# A minibinder against a bacterial nitroreductase

The binder covers a largely nonpolar surface of a bacterial nitroreductase, formed by a helical stretch near the N-terminus and neighbouring strands and loops, with arginines and histidines among the hydrophobic side chains. All structures and outcomes here are computed, and none rests on a binding measurement.

Target sequence: MAGTYKTTPLRRRIDRIMAALGRRGLAPAGISALTVVGRRSGLPHTVPVTPITVDGRRYIVAPYGPVGWVKNIRAAGEATLERGRRAERIRVEELPPEAAAPVLREYVRLVPIVRPHVAAAPDADLSAFAAVAPRHPVFAITPVP

Starting binder sequence: SEELEKLIEEATDELEEIMKKELDDDSAEDIALFFKSYANALIEISKDEEEFKENLKALMLYFIFEFLR

This is the structural model for those sequences.
């Protein structure tokens, strides 16, 4: 039981921060932890992600480009997604630019903190997002039983 | 402001160094990039520099607890 951790000053401040960011639309849905086996090391790598749901399907997006976790997940094809006490094994499928474009646009609209990293305005048309999509890998995610 | 940006860079560098002690360089860099994005967002919700520093410290500890297990 982790009851003492739930009432710490740190936890209360983090709850206030996340609520304030959420009210401004800066961190909707909260942060999830994505763990991927390292393609070279074979060791787990854990990074924060903000999964989104578009038309009932879930996605993760790499707003900073094909950084380490992207390269690892391309190699592994799977990962673990955690939020709170829930853990979920996932399989990933990278979308080609045209399929990625509508997801990337929705991501930029839903997650304003990433907007400085994507060279397409939230109200741009899909062709603008298709043009920048190669710089921001998008993965559809599905649970693995 | 330049002062807040400097604080963010220093905190980002410190977090990356901490992560490298327990994780490989690639993981530490990925975590630091995400931390920096959230740290910049703290500018929007902090009323003054004192609260920003408190929020930044809390965010750093949060990332440490979430990613060093």
């Amino acid at each position: 039981m982790a009851g003492t951790y739930k009432t710490t000053p740190l936890r209360r401040r983090i709850d206030r921060i996340m609520a304030a960011l959420g009210r401004r639309g800066l961190a909707p849905a909260g942060i999830s932890a994505l763990t991927v086996v390292g393609r070279r090391s074979g060791l787990p790598h854990t990074v924060p992600v903000t999964p989104i749901t578009v038309d009932g399907r879930r996605y993760i997006v790499a707003p900073y480009g094909p950084v380490g976790w992207v390269k690892n997940i391309r190699a592994a094809g799977e990962a673990t997604l955690e939020r709170g006490r829930r853990a979920e094994r996932i399989r990933v499928e990278e979308l080609p630019p045209e399929a990625a474009a509508p997801v990337l646009r929705e991501y930029v609209r839903l997650v304003p903190i990433v907007r400085p990293h994507v060279a397409a305005a939230p109200d741009a048309d899909l062709s603008a997002f298709a043009a920048v999509a190669p710089r921001h890998p998008v993965f559809a995610i599905t649970p693995v039983p | 402001s330049e002062e807040l940006e400097k604080l963010i860079e220093e905190a980002t560098d410190e977090l990356e160094e901490i992560m490298k002690k327990e994780l490989d360089d690639d993981s530490a860099e990925d975590i630091a990039l995400f931390f920096k994005s959230y740290a910049n967002a703290l500018i929007e919700i902090s009323k003054d520099e004192e609260e920003f520093k408190e929020n930044l410290k809390a965010l750093m500890l949060y990332f440490i607890f979430e990613f060093l297990r």

Each variant is compared with the parent sequence, meaning the best design so far. Substitutions are always in the binder.

## The hydrophobic face and its margins

Q: What does Ile31→Ala + Tyr38→Gln do in helix 2?

A: The modelled interaction gets weaker. In the parent, Tyr38 lies against target Leu21, Ile31 and Ile113, while the binder's own Ile31 grazes a strand. The variant cannot be placed reliably. Lost hydrophobic bulk is a plausible cause, at either position.

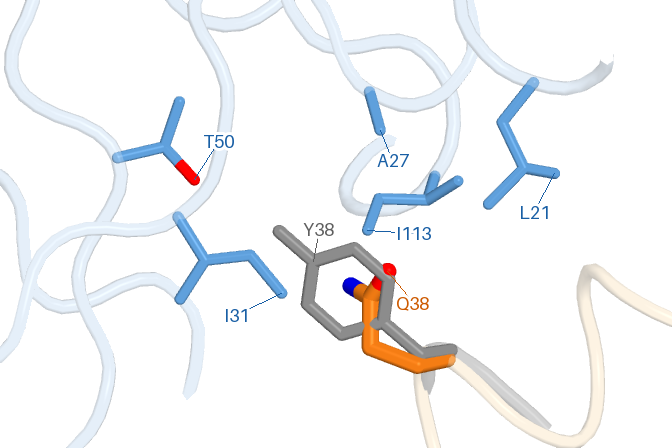
Tyr38→Gln overlaid on the parent pose near target Leu21, Ile31 and Ile113, with the old side chain gray, the new one orange and target residues blue. Each close-up shows one of several predicted models, with close polar atoms joined by dashes; the description keeps to bonds found in a majority of the models.

Q: How does Phe65→Ala fare in helix 3?

A: Predicted affinity is about the same. The ring rests on target Leu10, whereas alanine only brushes Ala2 and Tyr5; binder Tyr38 also picks up target Pro28. The ring seems dispensable, but the parent sequence stays.

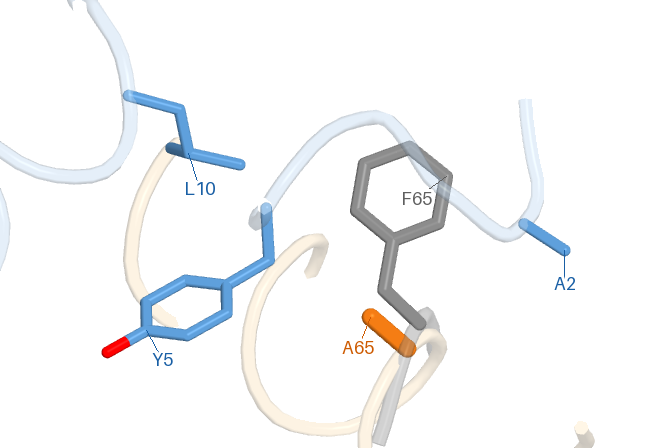
Phe65→Ala beside target Ala2, Tyr5 and Leu10.

Q: What follows from Phe34→Ile + Tyr38→Met?

A: This variant is predicted to bind more weakly. Phe34 normally sits against target Pro48 and Tyr64, one helical turn from Tyr38. Without the two rings, no dependable pose emerges, suggesting that hydrophobicity alone is not enough at one or both sites.

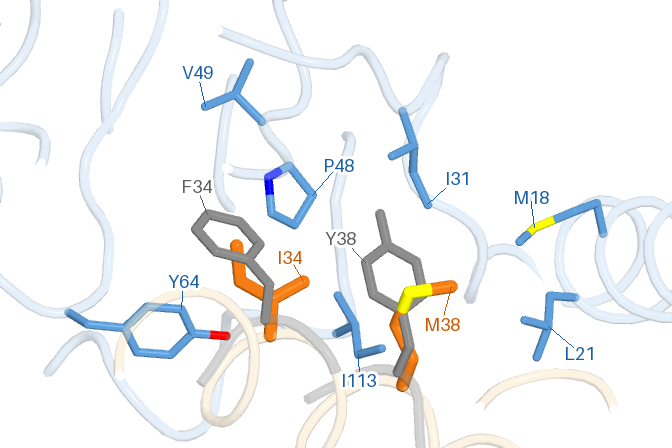
Phe34→Ile + Tyr38→Met among target Leu21, Ile31, Pro48, Tyr64 and Ile113.

Q: What about Asp26→His, early in helix 2?

A: The predicted effect is neutral, and the substitution is not kept. Neither side chain holds a lasting target contact. The binder shifts, bringing Phe34 to target Pro112 and letting Tyr38 touch target Pro28 and hydrogen-bond to its backbone, for no net benefit.

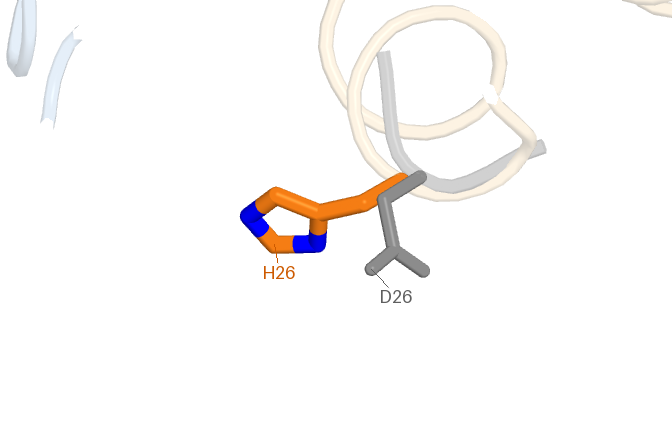
Asp26→His with the parent overlaid on the new pose and no target residue near enough to draw.

Q: How does helix 3 respond to Ala58→Ser + Phe67→Arg?

A: The pair is predicted to destabilize the complex. In the parent, Ala58 meets target Arg13, and Phe67 covers target strand residues Ala33, Thr46, Val47 and Pro48. The variant's placement is uncertain. A charge probably suits that mostly nonpolar patch poorly, though serine may contribute.

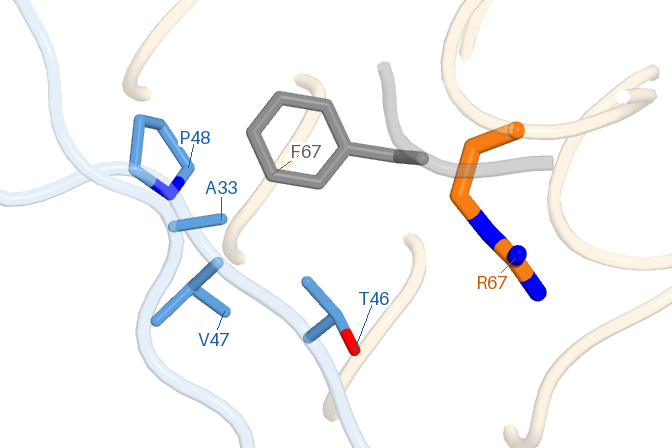
Phe67→Arg overlaid on the parent pose by target Ala33, Thr46, Val47 and Pro48.

Q: What happens with Phe34→Met + Tyr38→Gln?

A: Predicted affinity is lower, and no reliable pose is found. Flexible side chains replace the rings that span the target from Leu21 to Tyr64, presumably filling that space less well. The two substitutions cannot be judged separately.

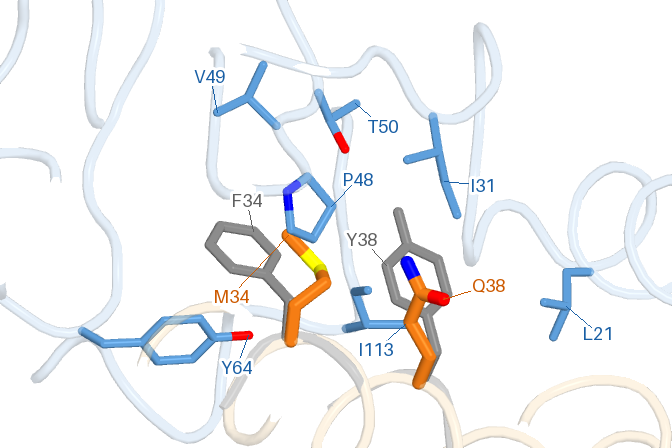
Phe34→Met + Tyr38→Gln overlaid on the parent pose near target Leu21, Ile31, Pro48 and Tyr64.

Q: What does Asp26→Asn change?

A: The modelled interaction is about as strong as before. Unlike aspartate, asparagine settles against target Gly68, and binder Asp30 reaches target Val67. As with histidine, removing this charge seems to matter little, and Asp26 stays.

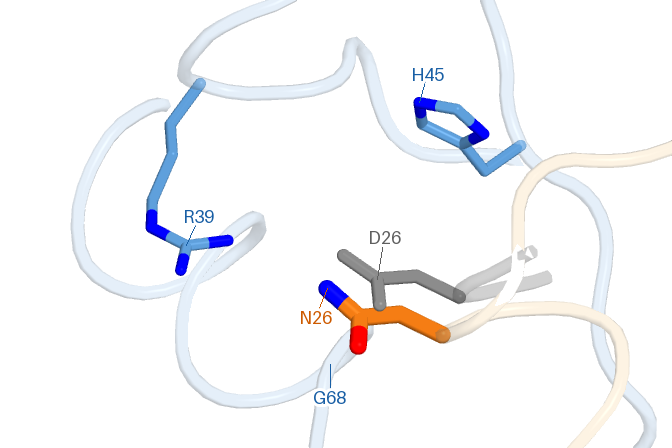
Asp26→Asn near target Arg39, His45 and Gly68.

## Helix 3 and the flanks of helix 2

Q: What is the effect of Glu66→Ile in helix 3?

A: The predicted effect is positive, and Ile66 joins the parent sequence. Neither residue touches the target steadily, so direct contacts do not explain the gain. Binder Tyr38 adds target Pro28, but that also happens in neutral variants.

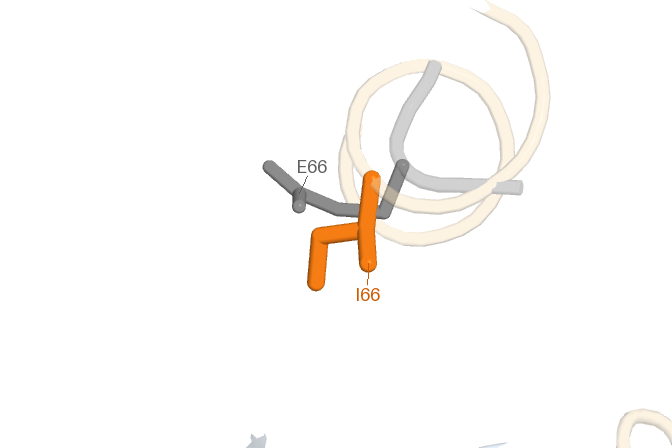
Glu66→Ile, with no target residue near enough to draw.

Q: How does Leu33→Phe fare in helix 2?

A: The modelled interaction gets weaker. Leucine leans on target Tyr64, whereas phenylalanine finds no lasting partner, and a backbone hydrogen bond between binder Glu44 and target Arg24 disappears. The larger ring may not fit where leucine does.

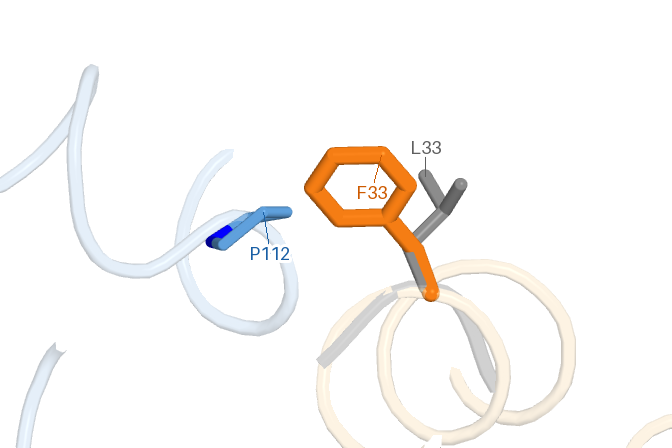
Leu33→Phe near target Pro112, with the parent overlaid on the new pose.

Q: What comes of Tyr62→Phe in helix 3?

A: Predicted affinity hardly moves, so tyrosine stays. Both rings lie against target Ile14, which suggests that the hydroxyl adds little.

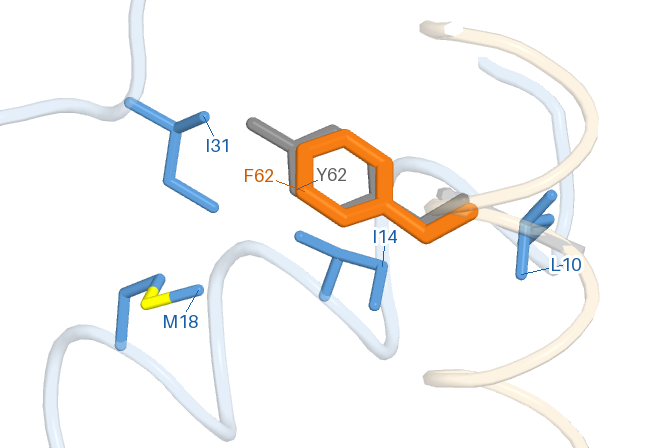
Tyr62→Phe among target Leu10, Ile14, Met18 and Ile31.

Q: And Ile45→Trp, late in helix 2?

A: The predicted effect is negative. Isoleucine nestles among Ile17, Ala20 and Leu21 on the target helix. Tryptophan yields no trustworthy pose, perhaps because it is too bulky for that site.

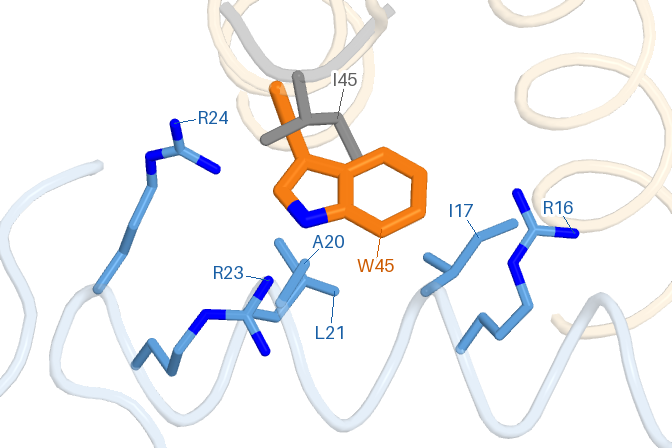
Ile45→Trp near target Ile17, Ala20, Leu21 and Arg24.

Q: What does Tyr38→Phe + Leu59→Lys do?

A: Predicted affinity is far lower. In the parent, Tyr38 contacts target Met18, Leu21, Pro28, Ile31 and Ile113, while Leu59 in helix 3 only skims target Ile14. The variant has no dependable pose. The missing hydroxyl may matter, or lysine may disturb the binder's own packing.

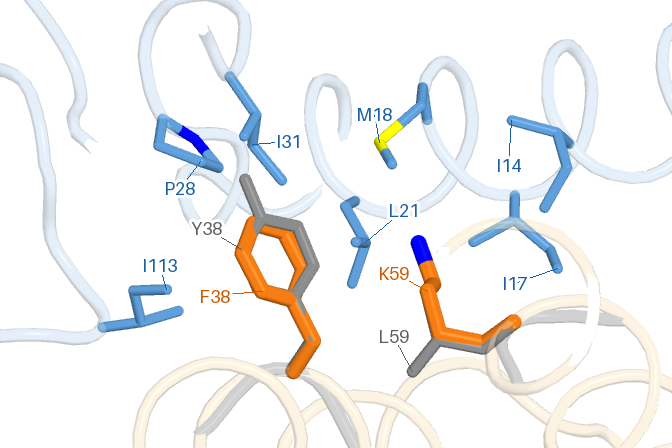
Tyr38→Phe + Leu59→Lys overlaid on the parent pose near target Ile14, Met18, Leu21, Pro28 and Ile31.

Q: How does helix 2 take Ala41→Leu + Ile45→Glu?

A: The variant is predicted to bind more weakly, and its position is unresolved. Ala41 lightly touches target Leu21, Leu26 and Ile113, so leucine could crowd them. Glutamate would also bring a charge to the nonpolar site that binder Ile45 fills. Either could be responsible.

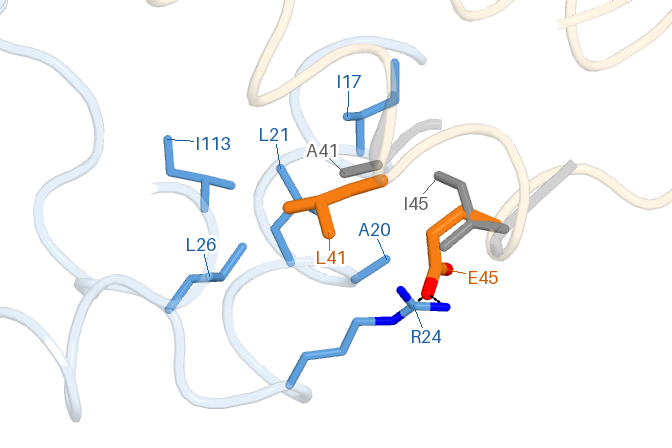
Ala41→Leu + Ile45→Glu near target Ile17, Ala20, Leu21, Leu26 and Ile113.

## The middle of helix 2

Q: What happens with Asp30→Asn?

A: It is predicted to stabilize the complex and is carried forward. Both side chains rest on target Val47. Elsewhere, binder Phe34 gains target Val49, Tyr38 trades packing on target Pro28 for Ala27, and Glu44 forms a salt bridge with target Arg24. A neutral amide may be easier to bury beside valine than a carboxylate.

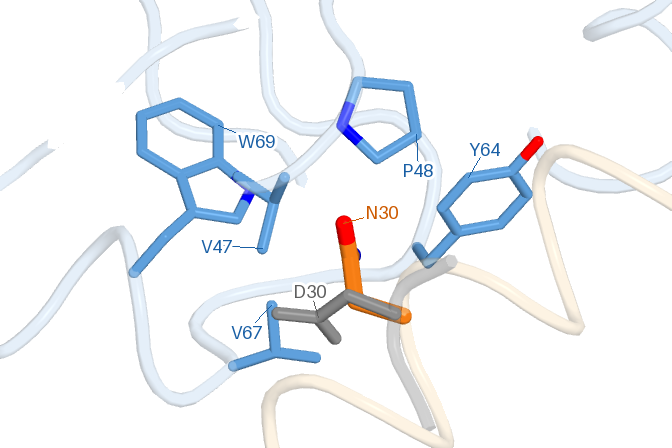
Asp30→Asn beside target Val47, Pro48, Tyr64, Val67 and Trp69.

Q: What is the effect of Ser37→Asp + Leu42→Met?

A: This variant is predicted to bind much more tightly and becomes the parent sequence. Asp37 keeps serine's hydrogen bond to target Tyr64 and contact with Ile113, and now also touches and hydrogen-bonds to His117. Met42 settles onto target Ile17, which leucine only grazes. Binder Asn30 and Phe34 gain interactions with target Tyr64, as does Ala58 with target Ile14. Better polar pairing and longer hydrophobic reach may both help, but neither is tested alone.

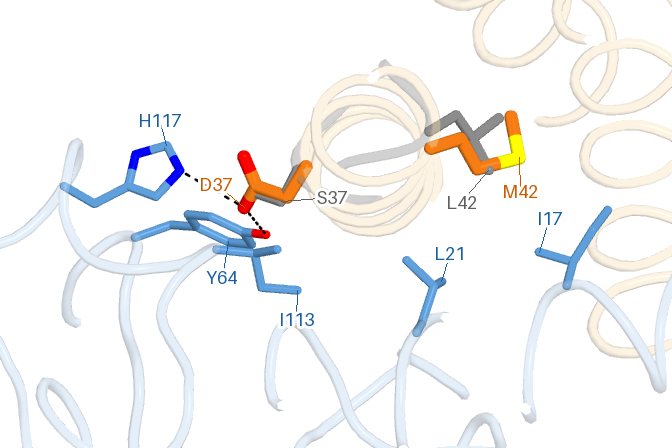
Ser37→Asp + Leu42→Met with target Ile17, Leu21, Tyr64, Ile113 and His117.

Q: How does Tyr38→Leu + Glu54→Trp fare?

A: The modelled interaction gets weaker, so the parent stands. Leu38 retains target Ile31 and Ile113 but loses Met18, Leu21, Ala27 and the hydrogen bond to the Pro28 backbone. In helix 3, Trp54 merely brushes target Arg13, where glutamate makes a salt bridge. Binder Phe34, Ala58 and Tyr62 also lose contacts. Either substitution could account for the decline.

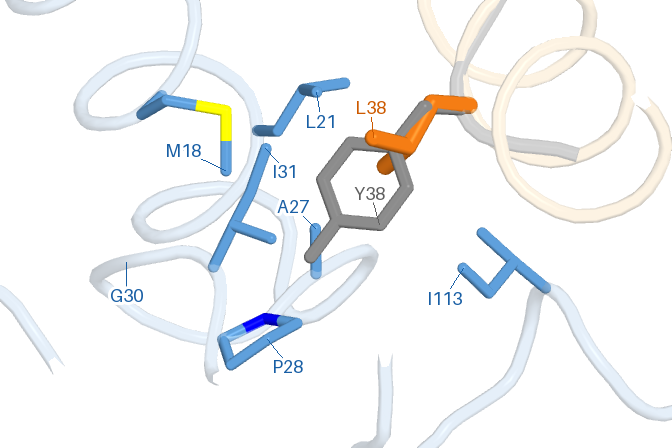
Tyr38→Leu among target Met18, Leu21, Ala27, Pro28, Ile31 and Ile113.

## The whole interface

The best design carries Asp30→Asn + Ser37→Asp + Leu42→Met + Glu66→Ile. It has a confidently modelled interface and far higher predicted affinity than the starting binder.

Final binder sequence: SEELEKLIEEATDELEEIMKKELDDDSAENIALFFKDYANAMIEISKDEEEFKENLKALMLYFIFIFLR

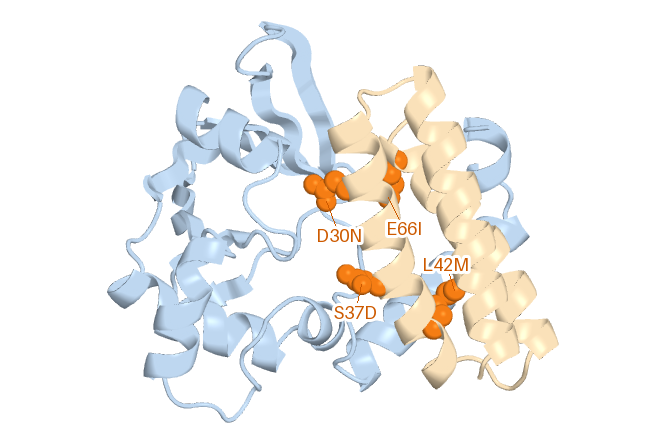
The final complex, with the target pale blue, the binder pale orange and side chains that differ from the start as orange spheres.

The predictions favor an aromatic centre: Phe34 against target Ile31, Pro48 and Val49, Phe67 over the target strand at Thr46 to Pro48, and Tyr38 among target Met18, Leu21, Ile31 and Ile113, hydrogen-bonded to the Pro28 backbone. The evidence for these rings comes from paired substitutions. Medium-sized nonpolar side chains suit the flanks, with Met42 and Ile45 on target Ile17, Leu33 on target Tyr64, and Ile66 reaching target Ile31 in the final model.

Among polar residues, the predictions favor a neutral amide at binder position 30, Asp37 facing target Tyr64 and His117, and Glu44 and Glu54 opposite target Arg24 and Arg13, respectively. Binder positions 26, 62 and 65 tolerate the substitutions tried. The models argue against larger rings at 33 and 45, and against the combinations that replace Phe34, Tyr38 or Phe67 or put a charge at 45 or 59.